Notes on a Minibinder for an SRPBCC Family Protein

The target is an SRPBCC family protein from Carnobacterium; the sequence shown may be one domain of it.

Target sequence: MAIEQYKLQLNTPLMTVWDFISIPENWLPLLPDFIRLNQLSLTTYHVFLYLKLGPIDREVQLEFNIQLNKQTHSVDFTFHSTTGKVTGYGFLKADAPTTTTTNLTLAIEVKLSGKTGLLFKPALTSLKTSWSQETLNKLALLLNESEN

Starting binder, the first reference: MRLYDDNSQFSRRAVRMHLRLLRRKIRRNKLSNEEAVRVLGRSPGFKGPEEAERLESMSPEEAEEYFLEFPRRLQMIKLDLGEYVRARKAAAAQ

Predicted complex (target, then binder):
């Protein structure tokens, strides 16, 4: 299963980037139309955001479950809405091409339950692109310390 | 656009990390106090330049306690500063 990946290079050392993304409240609020965040446990967060996706046009609660892989510097996540009609998964990963730079990769898959996912496939694709590109751009704004 | 987010919960460690990165960005980009106050005063996280000047007068401990109550404001301030620095560099390259 190929999940579409979005990448951005940061002028920031790997450990600075990893320390930042390994704390979910540092990046979950960067999703488009974010409203608020509650932490339920070390691995579980409720993210409230406004969602326009097919028949959905309202504030939703997404429950994120997050796992860290410290060996690969990856933040793996799944999410589902309260009713389970919206689900998804993905990862946020940092790699060091040099000692002073980091490649940040974000991949997000979003699904609608039943046959509506097929019907609204263009909206799902647009949402994934928007979520990935906007979040990465905001991460660059927060993490790049200066221009070369 | 304005998003209210004062009910969001950040750990103290997350707030400290955001503050450290904010101060480093100001220093590394050599922003004057006037530039910093101007950017912060226009941020949706603040209610004008008087509140932005209050941040400049806070000790590190005071700023941490303030932003534990308003962590999303801190994040929005950092985003706005990032946009300003990016625009300043683009203008200087002309």
């Amino acid at each position: 299963m190929a999940i579409e990946q979005y990448k951005l290079q940061l002028n920031t050392p790997l450990m600075t980037v990893w320390d930042f993304i390994s704390i979910p409240e540092n990046w979950l609020p960067l999703l488009p139309d974010f409203i608020r965040l509650n932490q339920l446990s070390l691995t579980t967060y409720h993210v409230f955001l406004y969602l326009k996706l097919g028949p959905i046009d309202r504030e939703v609660q997404l429950e994120f479950n997050i796992q860290l892989n410290k060996q690969t510097h990856s933040v793996d996540f799944t999410f589902h809405s309260t009713t389970g009609k919206v689900t998804g998964y993905g990862f946020l990963k940092a790699d060091a091409p040099t000692t002073t730079t980091t490649n940040l990769t974000l991949a997000i898959e979003v699904k609608l339950s039943g046959k509506t996912g097929l019907l609204f496939k263009p909206a799902l694709t647009s949402l994934k692109t928007s979520w990935s590109q906007e979040t990465l751009n905001k991460l660059a704004l927060l993490l790049n310390e200066s221009e070369n | 656009m304005r998003l209210y987010d004062d009910n969001s919960q950040f750990s103290r460690r997350a707030v400290r990390m955001h503050l450290r990165l904010l101060r480093r960005k100001i220093r590394r980009n050599k922003l004057s106090n006037e530039e910093a106050v101007r950017v912060l005063g226009r941020s949706p996280g603040f209610k004008g330049p008087e509140e932005a000047e209050r941040l400049e007068s806070m000790s590190p401990e005071e700023a941490e306690e303030y932003f534990l109550e308003f962590p999303r404001r801190l994040q929005m301030i950092k985003l706005d500063l990032g946009e300003y620095v990016r625009a300043r560099k683009a203008a200087a390259a002309q």

The structures and outcomes below are all computed: they are reasonable guesses from a structure prediction model, and none has been measured.

1. Design 1 carried Y4L/Q75H/K89Q on the starting binder and was predicted to bind far worse, so the starting binder remained the reference. On the binder's helix 5, the Q75 side chain had hydrogen-bonded to the backbone of target N26 and packed on target L30. H75 lost both contacts and rested on target P29 instead. Q89 still touched target E147, though without lysine's positive charge, and position 4, in the N-terminal loop, had no steady contact before or after. Binder R72 and R86 also lost contacts, with target P29 and N137. The lost polar contact at N26 may account for part of the drop, but the three swaps were not separated.

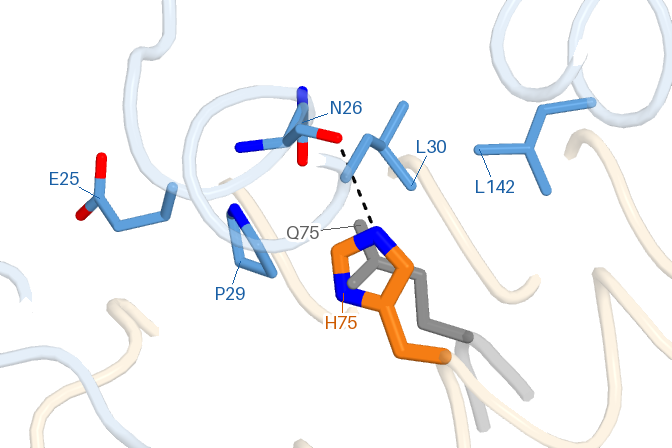
Q75H, with target residues E25, N26, P29, L30 and L142; the old side chain is gray, the new one orange and the target blue. In every panel, a dashed line is a polar contact in that particular model; a bond that most other predictions lack is treated as absent in the text.

2. Design 2 carried A14S/N33Q and was superior by the score, so it became the reference. Position 14 is on the binder's helix 1, where A14 had packed on target E25. S14 kept that contact and added a hydrogen bond to target N26. Position 33, on helix 2, had no steady target contact with either residue. The likelier source of the gain is therefore the serine, whose small hydroxyl suits a polar spot, although N33Q was never tested alone.

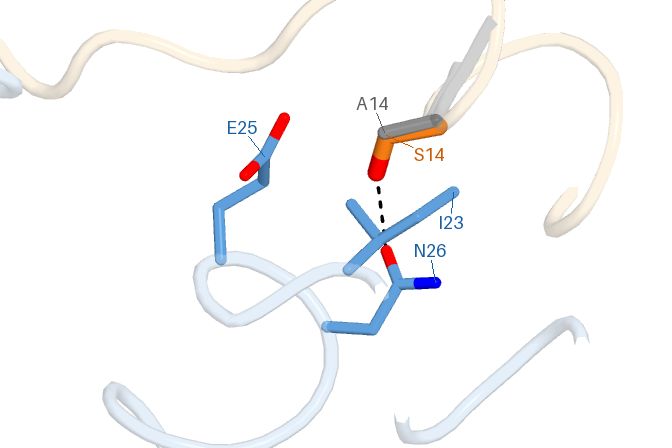
A14S on helix 1, with target residues I23, E25 and N26.

3. Design 3 added N7I/R72I/E83V to the new reference and was predicted to destabilize the complex, so the reference stood. On helix 5, I72 still packed on target P29 and F34, as R72 had, and V83 still packed on target L141, as E83 had. In the N-terminal loop, I7 kept only light contact with target L37 and N38 and no longer reached R36. These contacts hardly explain the result. Two charged side chains did become greasy ones, which may matter in ways the contacts do not show.

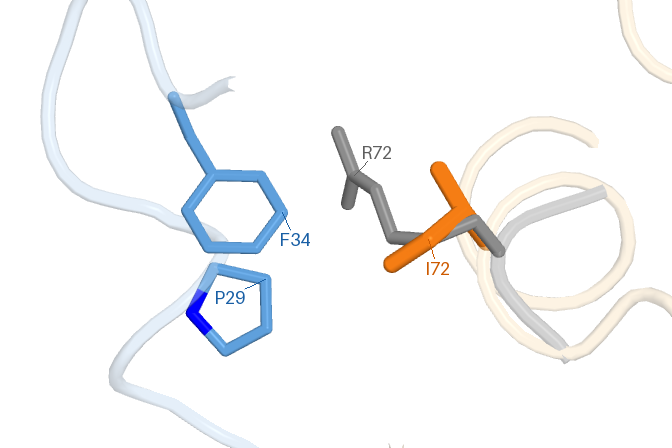
R72I on helix 5, with target residues P29 and F34.

4. Design 4 carried R13N/R24E/L79E and was inferior by a wide margin, leaving the reference unchanged. In the reference, R13 packed on target I23, R24 formed a salt bridge with target E145, and L79 on helix 5 sat against target K138, L141 and L142. The model did not settle on a placement for this variant, so its new contacts cannot be described. Charge offers a plausible reason: E24 would face the like-charged E145, and E79 would put a charge among leucines.

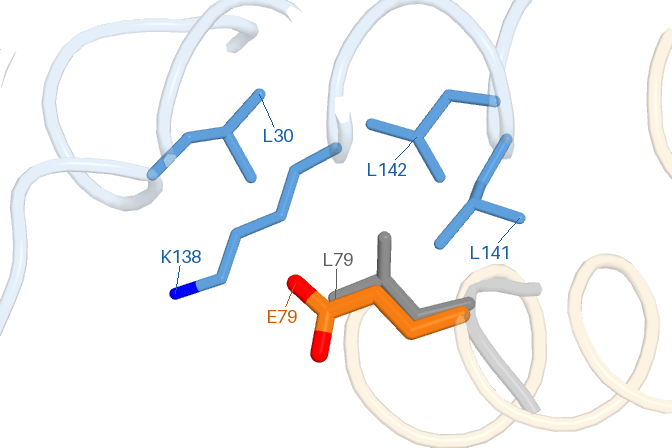
L79E laid onto the reference's pose, with target residues L30, K138, L141 and L142.

5. Design 5 carried R2F/R72F/K78W and was predicted to bind far worse; the reference was kept. F2, near the binder's N-terminus, lost the contact R2 had made with target I35. F72 held on to target P29 and F34. W78 still packed on target L142 and even gained a side-chain hydrogen bond to its backbone. Elsewhere, E83 let go of target L141 and R86 lost its hydrogen bond to target N137. Three bulky aromatic side chains may have been hard to fit together, but the contacts do not show which one did the harm.

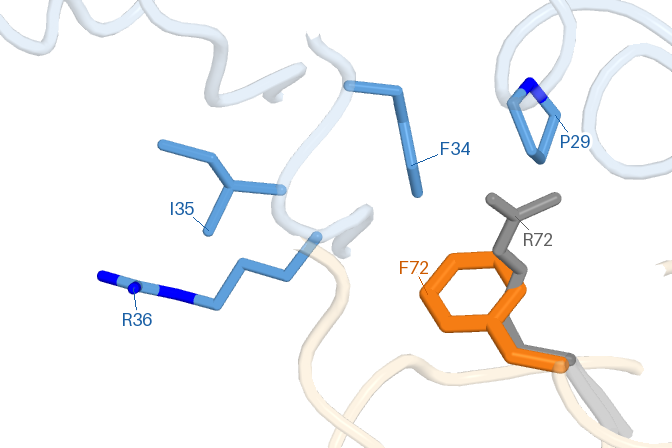
R72F on helix 5, with target residues P29, F34, I35 and R36.

6. Design 6 carried N7S/S8T and made no real difference by the score, so the reference was not replaced. Both positions lie in the N-terminal loop. S8 used its side chain to hydrogen-bond to the backbone of target L37; T8 kept that bond and also packed on L37. S7 touched only target R36, and lightly, where N7 had also brushed L37 and N38. Threonine has the same hydroxyl as serine, which probably explains why the swap was tolerated.

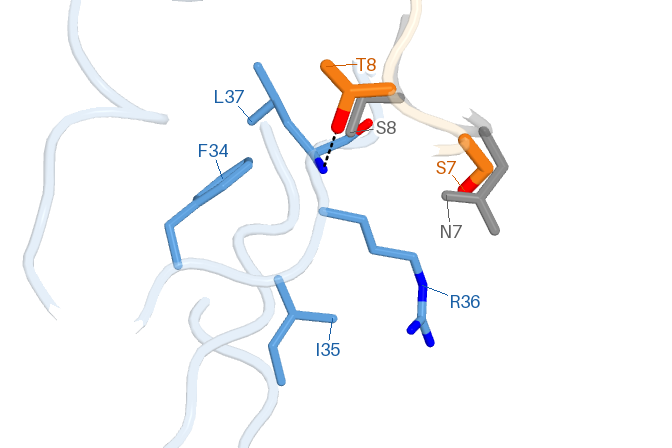
S8T and N7S in the N-terminal loop, with target residues F34, I35, R36 and L37.

7. Design 7 carried F10L/L79M and was predicted to destabilize the complex strongly; the reference stayed in place. M79 packed on the same target residues as L79: K138, L141 and L142. L10, in the N-terminal loop, kept target E25 but lost P29. Other contacts shifted too: N7 gained target R36 and S14 gained a hydrogen bond to E25, while M17 lost I23, R72 lost P29 and Q75 lost its hydrogen bond to the N26 backbone. Leucine lacks phenylalanine's aromatic ring, a possible reason for the lost P29 contact, but L79M is not cleared of blame.

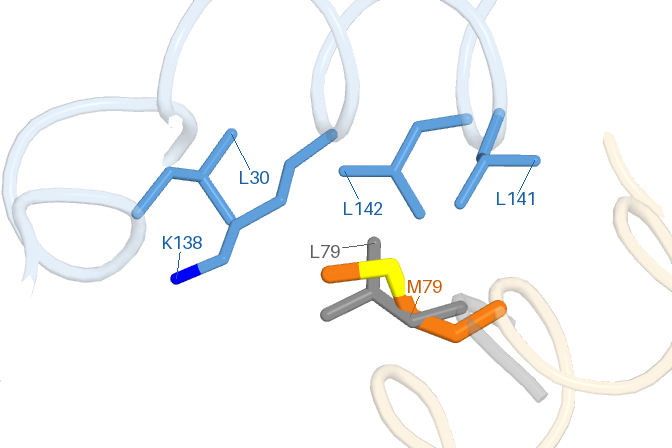
L79M on helix 5, with target residues L30, K138, L141 and L142.

8. Design 8 carried R24Y/R28P/Q75R and was far inferior by the score, so the reference held. R24 and R28, both on helix 1, had each formed a salt bridge with target E145, while Q75 had bonded to the N26 backbone and packed on target L30 and L142. No reliable placement emerged for the variant, so its contacts are unknown. Neither tyrosine nor proline carries a positive charge to answer E145, which probably contributed.

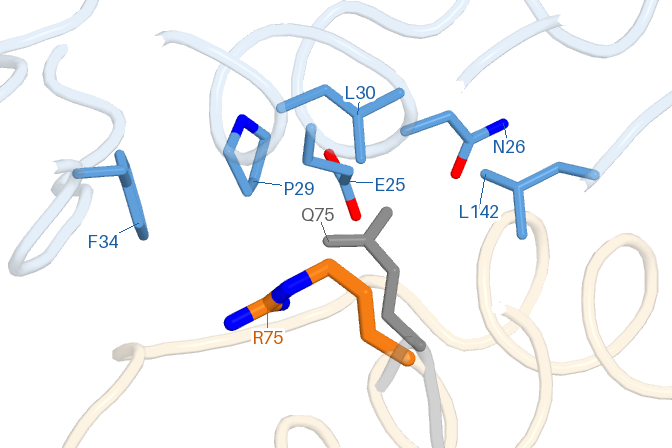
Q75R on helix 5, with target residues E25, N26, P29, L30, F34 and L142.

9. Design 9 carried F10Y/L21E/E83D and was predicted to bind much worse; the reference did not change. Y10 kept target E25 but not P29. E21, on helix 1, still lay against target F20, and D83, one carbon shorter than glutamate, only grazed target L141. H18 exchanged its packing on target N26 for a hydrogen bond to it, while R24 lost its packing on E145 and N29 its side-chain bond to the E145 backbone. A charge at position 21 is a poor match for an aromatic ring, a likely part of the cause.

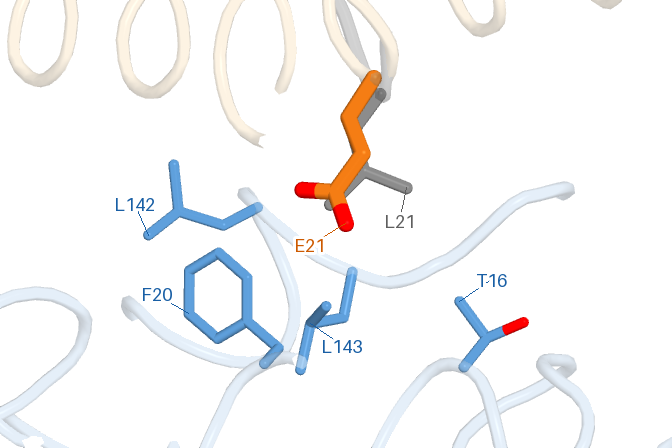
L21E on helix 1, with target residues T16, F20, L142 and L143.

10. Design 10 carried S11D/N29S/L79N and was predicted to destabilize the complex severely, so the reference was retained. S11, in the N-terminal loop, had hydrogen-bonded to target E25 through both its backbone and its side chain. The N29 side chain had bonded to the backbone of target E145, and L79 had packed among K138, L141 and L142. The variant had no dependable placement, so what replaced these contacts is unknown. One plausible reason is polarity and charge: D11 would set a negative charge near E25, and N79 would place a polar group among leucines.

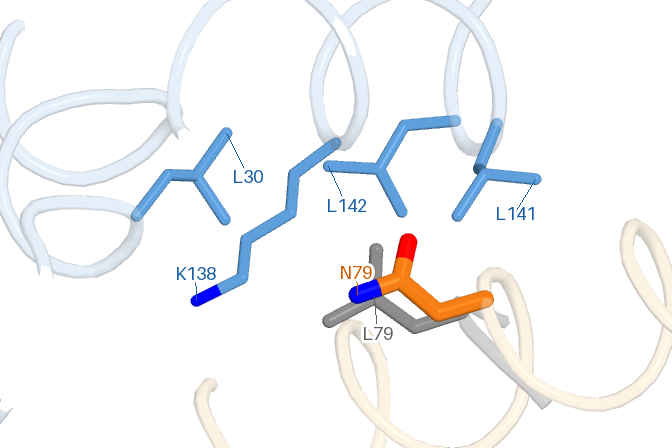
L79N laid onto the reference's pose, with target residues L30, K138, L141 and L142.

11. Design 11 carried L31I/K78I/K89R and was predicted to bind better, so it became the reference. I78, on helix 5, still packed on target L142, as K78 had. L21, itself unchanged, now also packed on target L142 and L143. At position 89, the lysine's contacts with target E147, including a hydrogen bond to its backbone, gave way to a light touch on N148. Position 31, in a loop, had no steady target contact. A greasy side chain suits L142, so K78I may have helped, but the swaps were not tested apart.

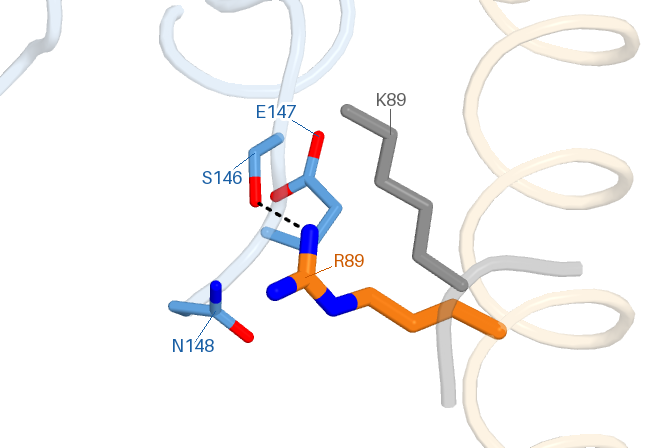
K89R on helix 5, with target residues S146, E147 and N148.

12. Design 12 added S11K/R13M/Q75F to this newer reference and was far inferior by the score; the reference survived. K11 only brushed target E25, without either of S11's hydrogen bonds. M13 had just a light touch on target I23. F75 packed on P29 and L30 but lost L142 and the bond to the N26 backbone. The backbone pairing of Q9 with target L37, the S14 contact with E25 and the R72 contact with F34 also disappeared. Phenylalanine's side chain cannot form the hydrogen bond that Q75 made, which may explain part of the loss.

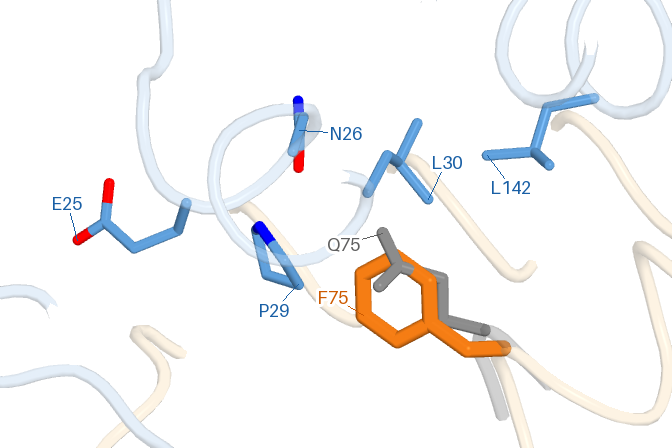
Q75F on helix 5, with target residues E25, N26, P29, L30 and L142.

13. Design 13 carried N7R/R89K and scored about level with the reference, which was kept. R7 lightly touched target R36 and N38, where N7 had touched L37 and N38. K89 brushed target N148 just as R89 had. Lysine and arginine share a positive charge, and both positions made only slight contact, so a small effect is unsurprising.

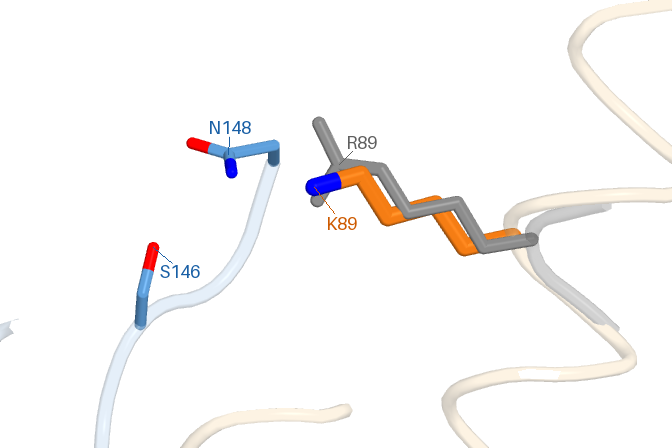
R89K on helix 5, with target residues S146 and N148.

14. Design 14 carried F10L/G82S/R89S and was predicted to bind worse, so the reference remained. L10 again kept target E25 and lost P29. S82, on helix 5, gained packing on target L141 and a side-chain hydrogen bond to its backbone, while S89 made only light contact with E147 and N148. S14 gained a hydrogen bond to E25, but Q9 lost its backbone pairing with L37, L21 lost L142 and Q75 lost L30. The smaller, non-aromatic side chain at position 10 is a reasonable suspect, though not an isolated one.

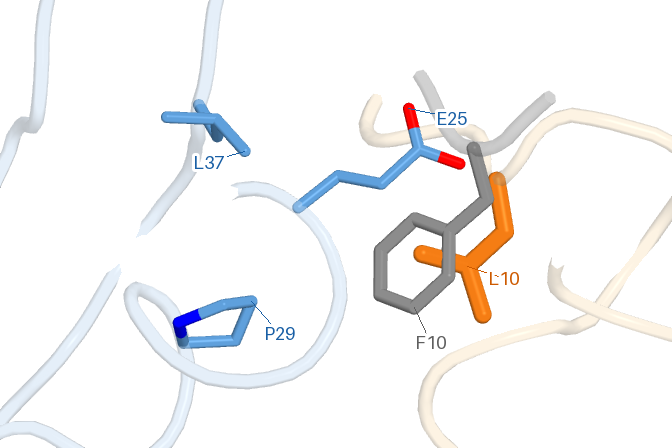
F10L in the N-terminal loop, with target residues E25, P29 and L37.

15. Design 15 carried S8T/V85I and was neither clearly superior nor inferior by the score, so the reference was unchanged. T8 again kept the side-chain bond to the L37 backbone and added packing on L37. Position 85, on helix 5, had no steady target contact with either residue. Q9 lost its backbone pairing with L37, and the contacts do not show why this carried no visible cost. The hydroxyl shared by serine and threonine fits the tolerance at position 8.

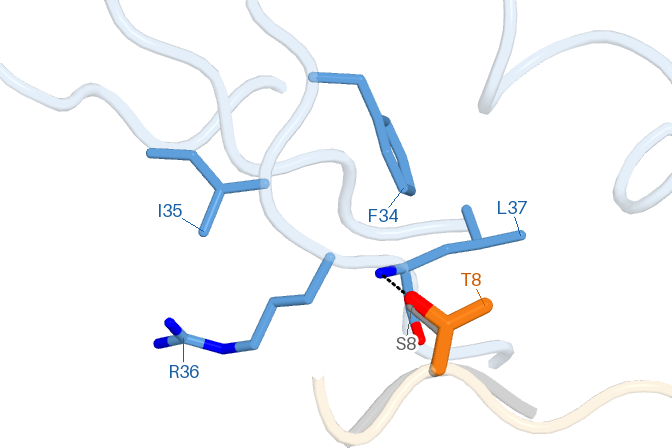
S8T in the N-terminal loop, with target residues F34, I35, R36 and L37.

The best design overall was Design 11, predicted to bind better than the starting binder. It carries A14S/L31I/N33Q/K78I/K89R.

Final binder: MRLYDDNSQFSRRSVRMHLRLLRRKIRRNKISQEEAVRVLGRSPGFKGPEEAERLESMSPEEAEEYFLEFPRRLQMIILDLGEYVRARRAAAAQ

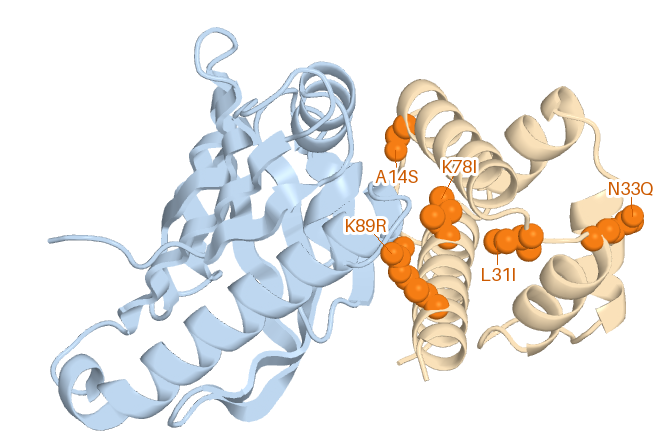
The whole final complex, with the target pale blue, the binder pale orange and the side chains that differ from the start shown as orange spheres.

What does this target want from a binder? The predictions favor a greasy strip along helices 1 and 5. Leucine at 79 sits among target K138, L141 and L142, and every design that replaced it, even with methionine, fell far behind, always alongside other swaps. Leucine at 21 serves target F20, L142 and L143, and isoleucine at 78 suits L142. In the N-terminal loop, phenylalanine at 10 reaches target P29; leucine and tyrosine both lost that contact in designs that scored worse.

Polar contacts matter around that strip. The predictions favor glutamine at 75, whose side chain bonds to the N26 backbone; histidine, arginine and phenylalanine all appeared in much weaker designs. They also favor serine at 11 beside E25, a small serine at 14, and a hydroxyl at 8, from either serine or threonine. Positive charge on helix 1, at 24 and 28, suits target E145. Positions 7 and 89 look more forgiving, since they touch the target lightly and some swaps there changed little.

What the predictions advise against is a charged or polar group in place of L79, a negative charge facing E25 or E145, and the loss of the glutamine at 75. Most of these swaps were made in groups, so each lesson is a well-supported suspicion rather than an isolated effect.